Mutations in an antibody Fv against a glutaredoxin family protein

The target was a glutaredoxin family protein from Thermoleophilia bacterium.

Target sequence: MPESPLLTVYTAHNCSLCDDVREVLEPLAPELSLRVEWVHIDGDPELEARWREQIPVGVLEGRRVFKYRVNEHQLRLRIARLRGNP

Starting heavy (HC) and light (LC) chains, each numbered sequentially: VH: EVQLVESGGGLVQPGKSLKLSCEASGFTFKDFAMHWVRQAPGRGLESVAYISDSGGRTKYADAVKGRFTVSRDNAKNLLFLQMNILKSEDTAMYYCARVDDDGDYWGQGTMVTVSS VL: DIQMTQSPSSLPASLGDRVTINCQASQDVLKDLNWYQQKPGKAPKLLIYYASNLADGVPSRFSGSGSGRDSSFTISSLESEDIGSYYCQQFFSLLLTFGPGTKLEIK

Here is the predicted structure of the unmutated complex.
């Protein structure tokens, strides 16, 4: 079986939508055996240019799967499909 | 601007091998999953392979499993498709593509013709 | 594998007509669905992404709607340059799946 799925979440300081996403993902990630990488874009010119207007944004192994808010049910479906689980 | 350029197509005999390349530019290639898609002359579009951003996860269409291998070199912004044991039904235009919920991009394709 | 179907398979229409193409998936694909136009000898051109978003440079007469298993694509007023084949495509699963296509022709 491939390694556990990796979700990269681009965030920034002083971002209430980012806090909302964190509240959803923190309990969900261990339940789904989902690795979550939190990337702060603050002060990085490339990340700022790429992501500032889209944060919080979730990228699941190279595919953007949410912007601004994360839907728990939809994320469960995407993780199950990525694993190949019926 | 996002650009994807396929190369390596040509005329080959059945049973032979061919390796396709796709050079990506205008985006951070290592951050995106990639796809190979083909279209036989006069036919519809058919997915061939998927590869995750790191290259750690791959998936293949049933018609090519065991014969084709997708890979990537993130340092060089290159996507590859190794095609072994080619059959006449593999004759198609082959496209590399980046697909996600923010839109997608396709190359112009490279033609592979498998004929005796 | 997620199977995609399209209806109709061939669509003769007159200039100015409203044209609708339907797409069905064998399982829930959320909004991970695109619509493409393809002219003979050309690569597919993205028209609609994420079920309903108009791609850059695409005329506003094109639109898409739907989610889950059922989606539709509409041309509000057919123009001569709209002739070609149209494909729906899901990207919910790792391996993409395309509809069989709809050939749009002028009567």
């Amino acid at each position: 079986m491939p390694e556990s799925p990796l979700l990269t979440v681009y965030t920034a300081h002083n971002c209430s939508l980012c806090d909302d996403v964190r509240e959803v993902l923190e309990p969900l990630a261990p339940e789904l055996s989902l690795r979550v990488e939190w990337v702060h874009i603050d002060g990085d010119p490339e990340l700022e240019a790429r992501w500032r207007e889209q944060i919080p944004v979730g990228v699941l192994e190279g595919r953007r799967v949410f912007k601004y808010r994360v839907n728990e049910h939809q994320l469960r479906l995407r993780i199950a499909r990525l694993r190949g689980n019926p | 601007e996002v650009q994807l350029v396929e190369s390596g197509g040509g005329l080959v005999q059945p049973g032979k091998s061919l390796k396709l390349s796709c050079e990506a530019s205008g985006f951070t290639f290592k951050d995106f999953a990639m796809h190979w898609v083909r279209q036989a002359p006069g036919r519809g579009l058919e997915s061939v392979a998927y590869i995750s951003d790191s290259g750690g996860r791959t998936k293949y269409a049933d018609a090519v499993k065991g014969r084709f291998t997708v890979s990537r070199d993130n340092a060089k912004n290159l996507l590859f498709l190794q095609m072994n044991i080619l059959k006449s039904e593999d004759t198609a235009m082959y496209y590399c593509a980046r697909v996600d919920d923010d839109g997608d991009y396709w190359g112009q394709g490279t033609m592979v013709t498998v004929s005796s | 594998d997620i199977q995609m179907t399209q209806s109709p398979s061939s669509l003769p229409a007159s200039l100015g007509d409203r044209v609708t193409i339907n797409c069905q998936a064998s399982q829930d694909v959320l909004k991970d669905l695109n619509w493409y136009q393809q002219k003979p000898g050309k690569a597919p051109k993205l028209l609609i992404y994420y079920a309903s978003n108009l791609a850059d440079g695409v005329p506003s007469r094109f639109s898409g709607s739907g989610s889950g298993r059922d989606s539709s694509f509409t041309i509000s007023s057919l123009e001569s340059e709209d002739i070609g084949s149209y494909y729906c495509q899901q990207f919910f699963s790792l391996l993409l799946t395309f509809g069989p296509g709809t050939k749009l022709e002028i009567k």

All structures and changes in binding described here were predicted, and none was measured.

1. HC D31P, in CDR-H1, was predicted to diminish binding. The aspartate had only grazed target Y10, V59 and G62, and the variant could not be placed reliably on the target. With so little contact to lose, the cost may have come from proline constraining the loop backbone.

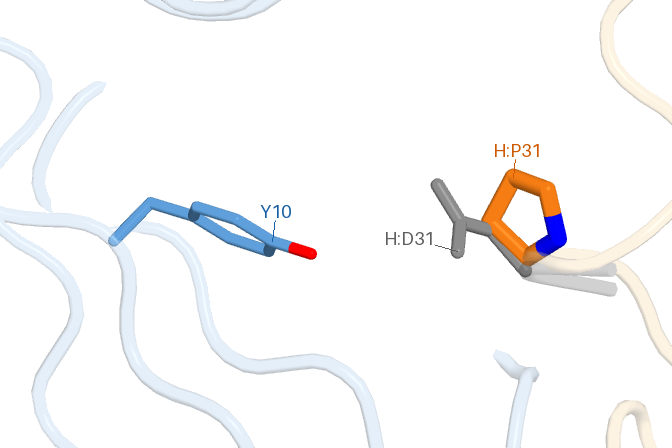
HC D31P overlaid on the parent's pose near target Y10, with the old side chain gray, the new one orange and the target blue. These views use one predicted model apiece and draw its polar contacts as dashes; some don't hold up in repeat predictions, and the text doesn't count them.

2. LC L94P, in CDR-L3, gave a large predicted gain and became the parent sequence. Leucine had rested against target L82. Proline kept that contact, added packing against target R81 and made a backbone hydrogen bond to target R63, perhaps because its ring held the loop in a suitable shape. Elsewhere, HC D31 gained a salt bridge with target R50.

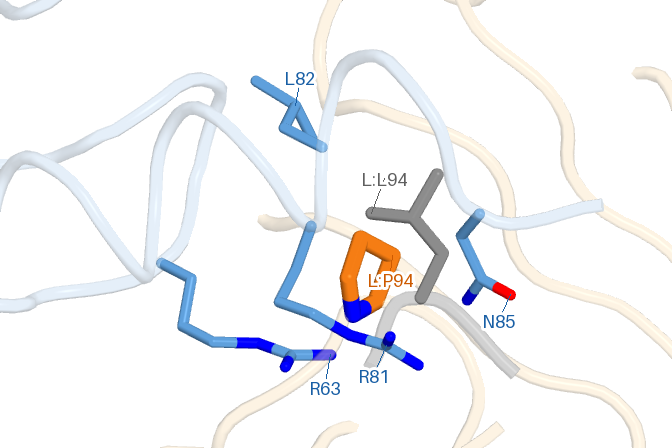
LC L94P with target R63, R81, L82 and N85.

3. With HC G56D, in CDR-H2, computed binding went down sharply. Glycine had made no lasting contact, and aspartate only brushed target P2, so the contacts did not explain the drop. The loop may have needed a backbone shape that glycine adopts more easily.

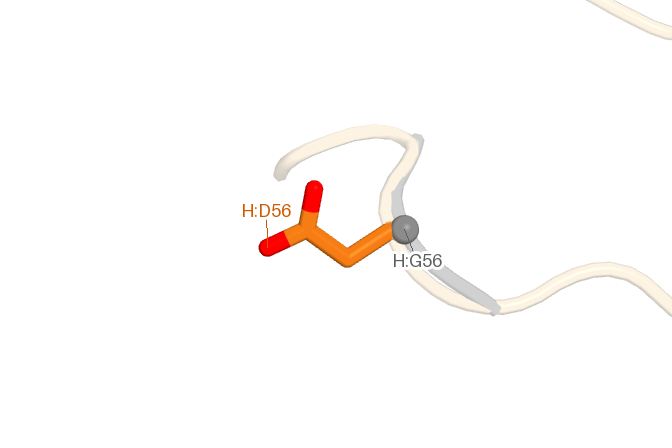
HC G56D, with no target residue near enough to draw.

4. HC D102Y, in CDR-H3, left predicted binding about level and was not kept. Tyrosine still lay against target R64, but traded the salt bridge there for packing against target K67 and a hydrogen bond to its backbone. HC H35 also lost its hydrogen bond to target R63. Gains and losses apparently cancelled.

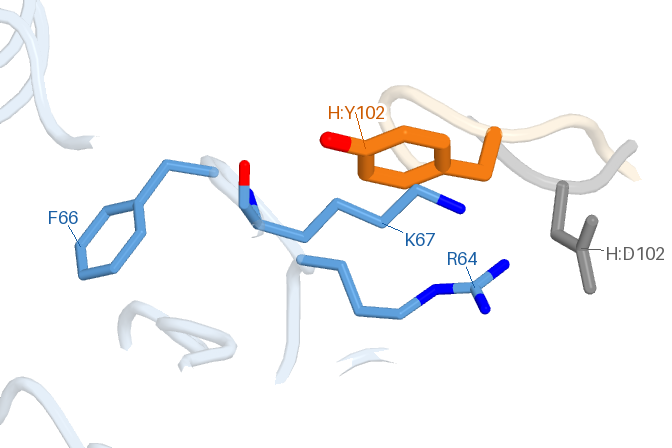
HC D102Y with target R64, F66 and K67.

5. HC D104T, at the end of CDR-H3, was predicted to boost binding and joined LC L94P in the parent sequence. Neither residue had a steady contact with the target, leaving no direct explanation. Replacing the charge with a small, branched side chain might have helped the loop settle.

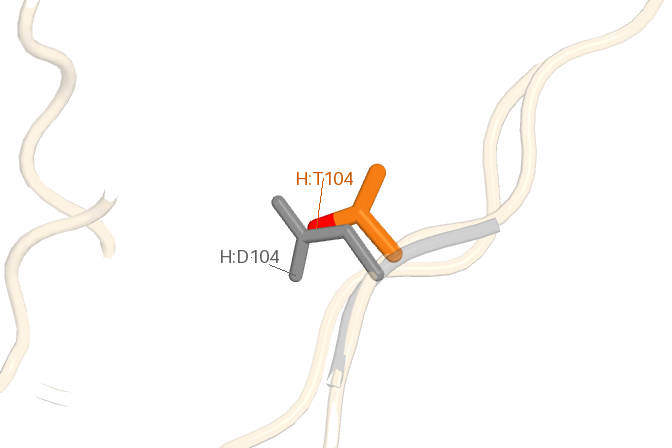
HC D104T, with no target residue in drawing range.

6. LC P94A, in CDR-L3, brought a large predicted loss. Proline had fitted against target R81 and L82, whereas alanine scarcely reached R63 and L82 and lacked the hydrogen bond to R63. HC V99 and HC D100 also lost hydrogen bonds to target R63 and R64, suggesting that the disturbance spread to CDR-H3.

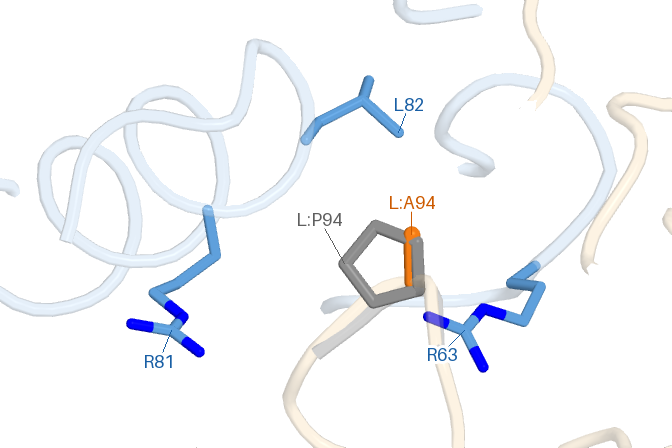
LC P94A with target R63, R81 and L82.

7. LC F91Q, in CDR-L3, made the antibody less likely to bind, by the model. The backbone hydrogen bond from this position to target R63 survived, but those from HC V99 and HC D100 to target R63 and R64 disappeared. The aromatic ring may have braced CDR-H3 better than flexible, polar glutamine could.

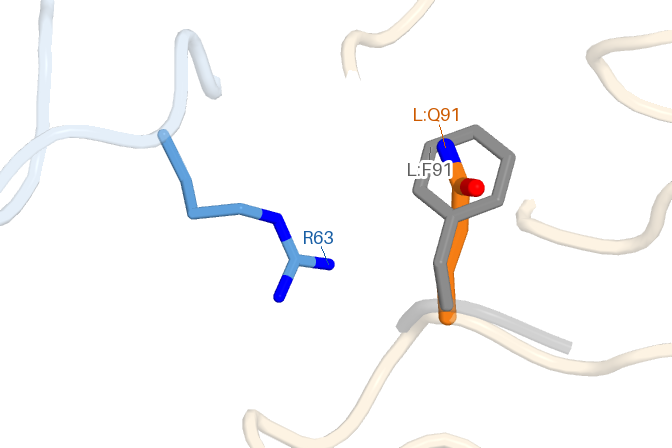
LC F91Q with target R63.

8. Computed binding fell with LC P94V, in CDR-L3. Valine retained the contact with target L82, but lacked proline's packing against target R81 and hydrogen bond to target R63. This resembled the original leucine, suggesting that hydrophobic character alone could not replace proline's shape.

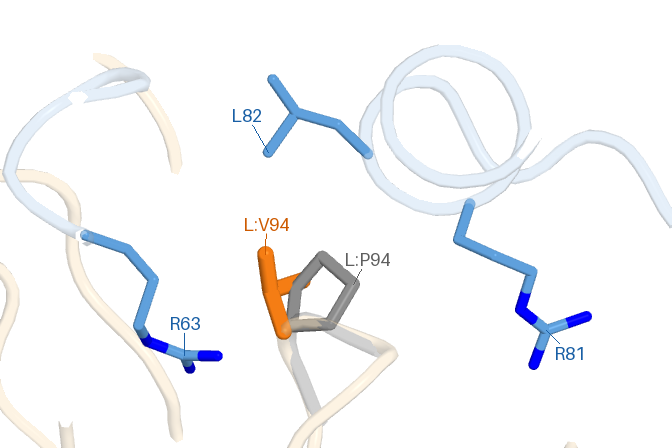
LC P94V with target R63, R81 and L82.

9. HC R57H, in CDR-H2, was predicted to diminish binding greatly. Arginine had formed a salt bridge with target E61, hydrogen-bonded to the backbone of target E3 and leaned on target L82. No dependable arrangement emerged for the variant. Histidine, shorter and mostly uncharged, probably could supply neither the reach nor the charge.

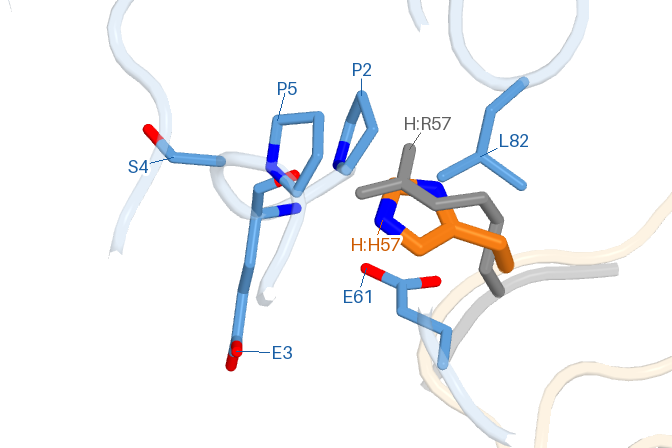
HC R57H overlaid on the parent's pose, with target residues including E3, E61 and L82.

10. For HC S52D, also in CDR-H2, the predicted loss was large. Serine had sat just within reach of target E61, and the variant's position on the target was uncertain. A plausible cause was repulsion between the new carboxylate and that glutamate.

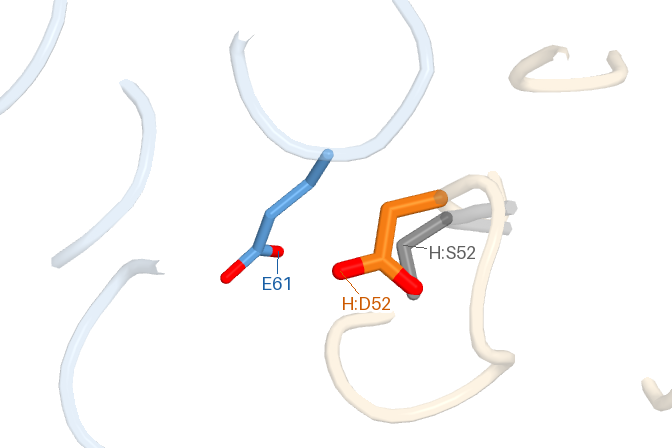
HC S52D overlaid on the parent's pose beside target E61.

11. HC A33G, in CDR-H1, sent computed binding down steeply. Glycine preserved the backbone-to-backbone hydrogen bond with target G62 but lost alanine's packing there. The hydrogen bonds from HC V99 and HC D100 to target R63 and R64 also vanished. Removing the methyl group may have left a gap and loosened the loop.

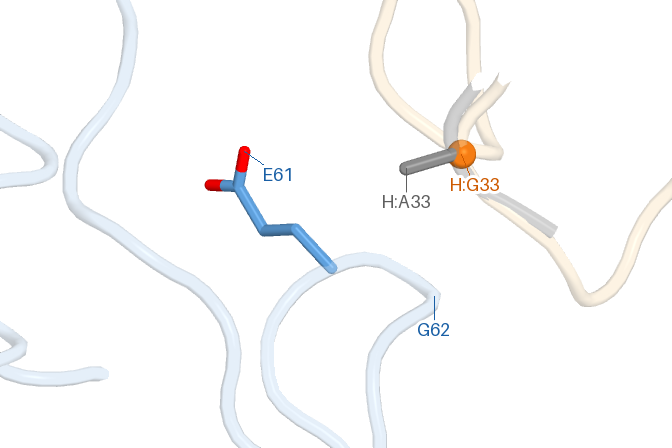
HC A33G with target E61 and G62.

12. The variant carrying LC D32M, in CDR-L1, was far less likely to bind, by the model. Aspartate had formed a salt bridge with target R78, which neutral methionine could not provide. That was the likely cause, although there was no trustworthy complex to inspect.

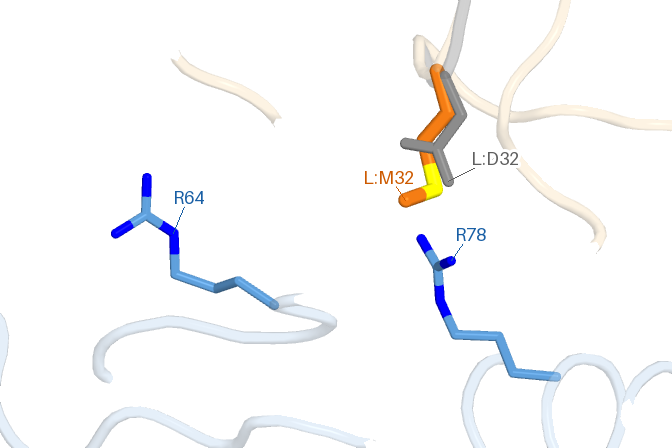
LC D32M overlaid on the parent's pose, with target R64 and R78.

13. LC S93Y, in CDR-L3, produced a predicted loss. Like serine, tyrosine lay against target R81, and it added a hydrogen bond there. However, LC I2 lost contact with that arginine, and LC P94 lost its hydrogen bond to target R63. The bulky ring may have displaced its neighbours.

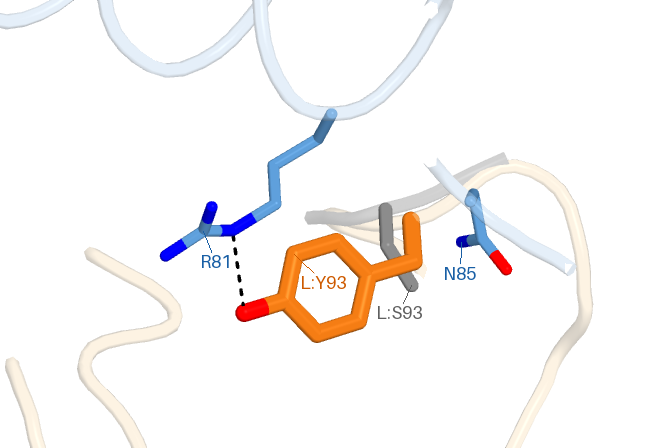
LC S93Y with target R81 and N85.

14. With LC P94Y, in CDR-L3, computed binding dropped heavily. Tyrosine pressed against target R63 and L82 but gave up proline's hydrogen bond to R63 and contact with target R81. As with alanine, the hydrogen bonds from HC V99 and HC D100 were lost. Extra bulk seemed no substitute for proline's geometry.

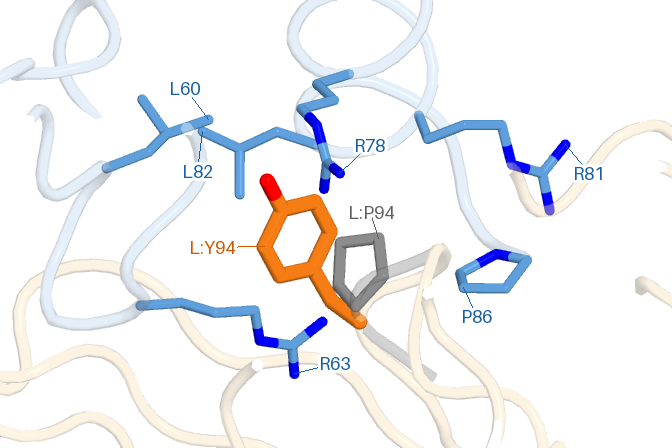
LC P94Y with target residues including R63, R81 and L82.

15. LC F92I, in CDR-L3, raised computed binding and entered the parent sequence. Isoleucine packed against target L77, R78 and R81, as phenylalanine had. LC Q27 and LC D28 gained packing against target R81 and L77, respectively, so the smaller side chain may have let CDR-L1 approach. LC P94 lost its hydrogen bond to target R63, suggesting that this bond alone did not account for proline's advantage.

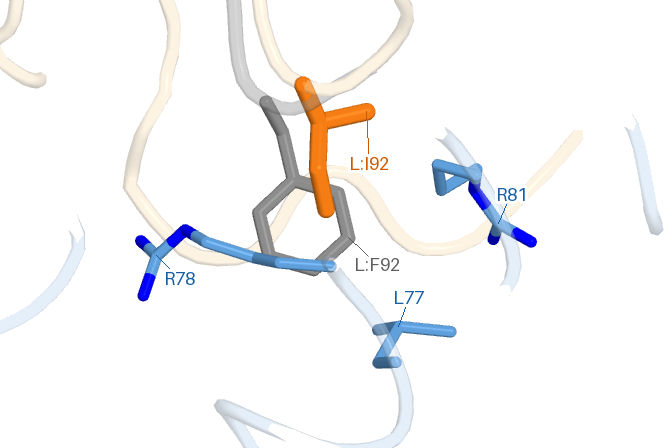
LC F92I with target L77, R78 and R81.

16. LC D32E, in CDR-L1, was predicted to diminish binding. Glutamate kept the salt bridge with target R78 and added a hydrogen bond to target Q74. Meanwhile, HC D101 switched its salt bridge from target R64 to R78, and HC D100 lost its contacts with target R63 and R64. The longer side chain may have cost more in CDR-H3 than it gained locally.

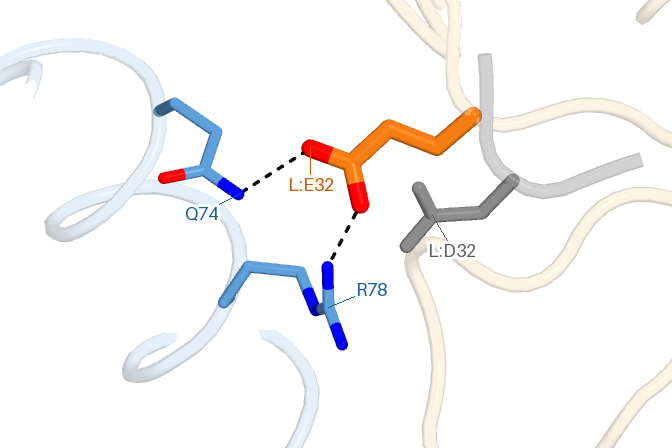
LC D32E with target Q74 and R78.

The best design was variant 15, which combined LC L94P, HC D104T and LC F92I. Its complex was modelled with confidence, and its predicted gain over the start was large.

Final sequences: VH: EVQLVESGGGLVQPGKSLKLSCEASGFTFKDFAMHWVRQAPGRGLESVAYISDSGGRTKYADAVKGRFTVSRDNAKNLLFLQMNILKSEDTAMYYCARVDDDGTYWGQGTMVTVSS VL: DIQMTQSPSSLPASLGDRVTINCQASQDVLKDLNWYQQKPGKAPKLLIYYASNLADGVPSRFSGSGSGRDSSFTISSLESEDIGSYYCQQFISPLLTFGPGTKLEIK

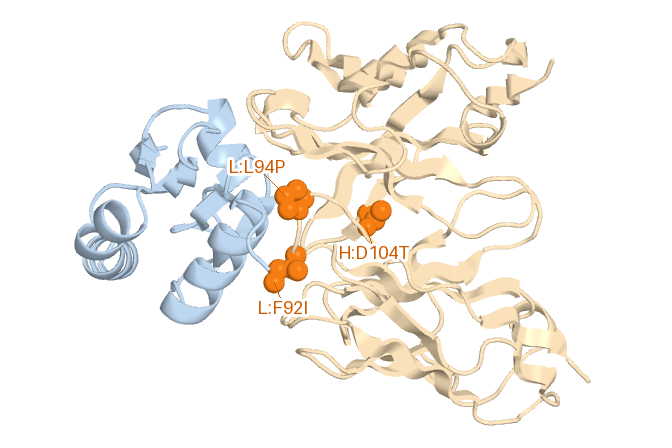
The final complex, with the target pale blue, the antibody pale orange and the mutated side chains as orange spheres.

The predictions favored a binder that engaged both the target's E61 to R64 stretch and its helical face from Q74 to L82. Along the first, they favored a long, positive side chain at HC 57 for target E61, a neutral serine at HC 52 and alanine at HC 33 against target G62. HC H35, D53, V99, D100 and D101 supplied further polar contacts, possibly supported by aromatic LC F91. Along the helix, they favored a short acid at LC 32 for target R78, a branched hydrophobic residue at LC 92 and proline at LC 94. Away from direct contact, they preferred glycine at HC 56 and threonine at HC 104.

By the same predictions, the things to avoid were new acids at HC 52 or 56, proline at HC 31, a bulky ring at LC 93, and loss of the charge pairs with target E61 and R78. An added local contact was no guarantee of a predicted gain, particularly when CDR-H3 lost its hydrogen bonds around target R63 and R64.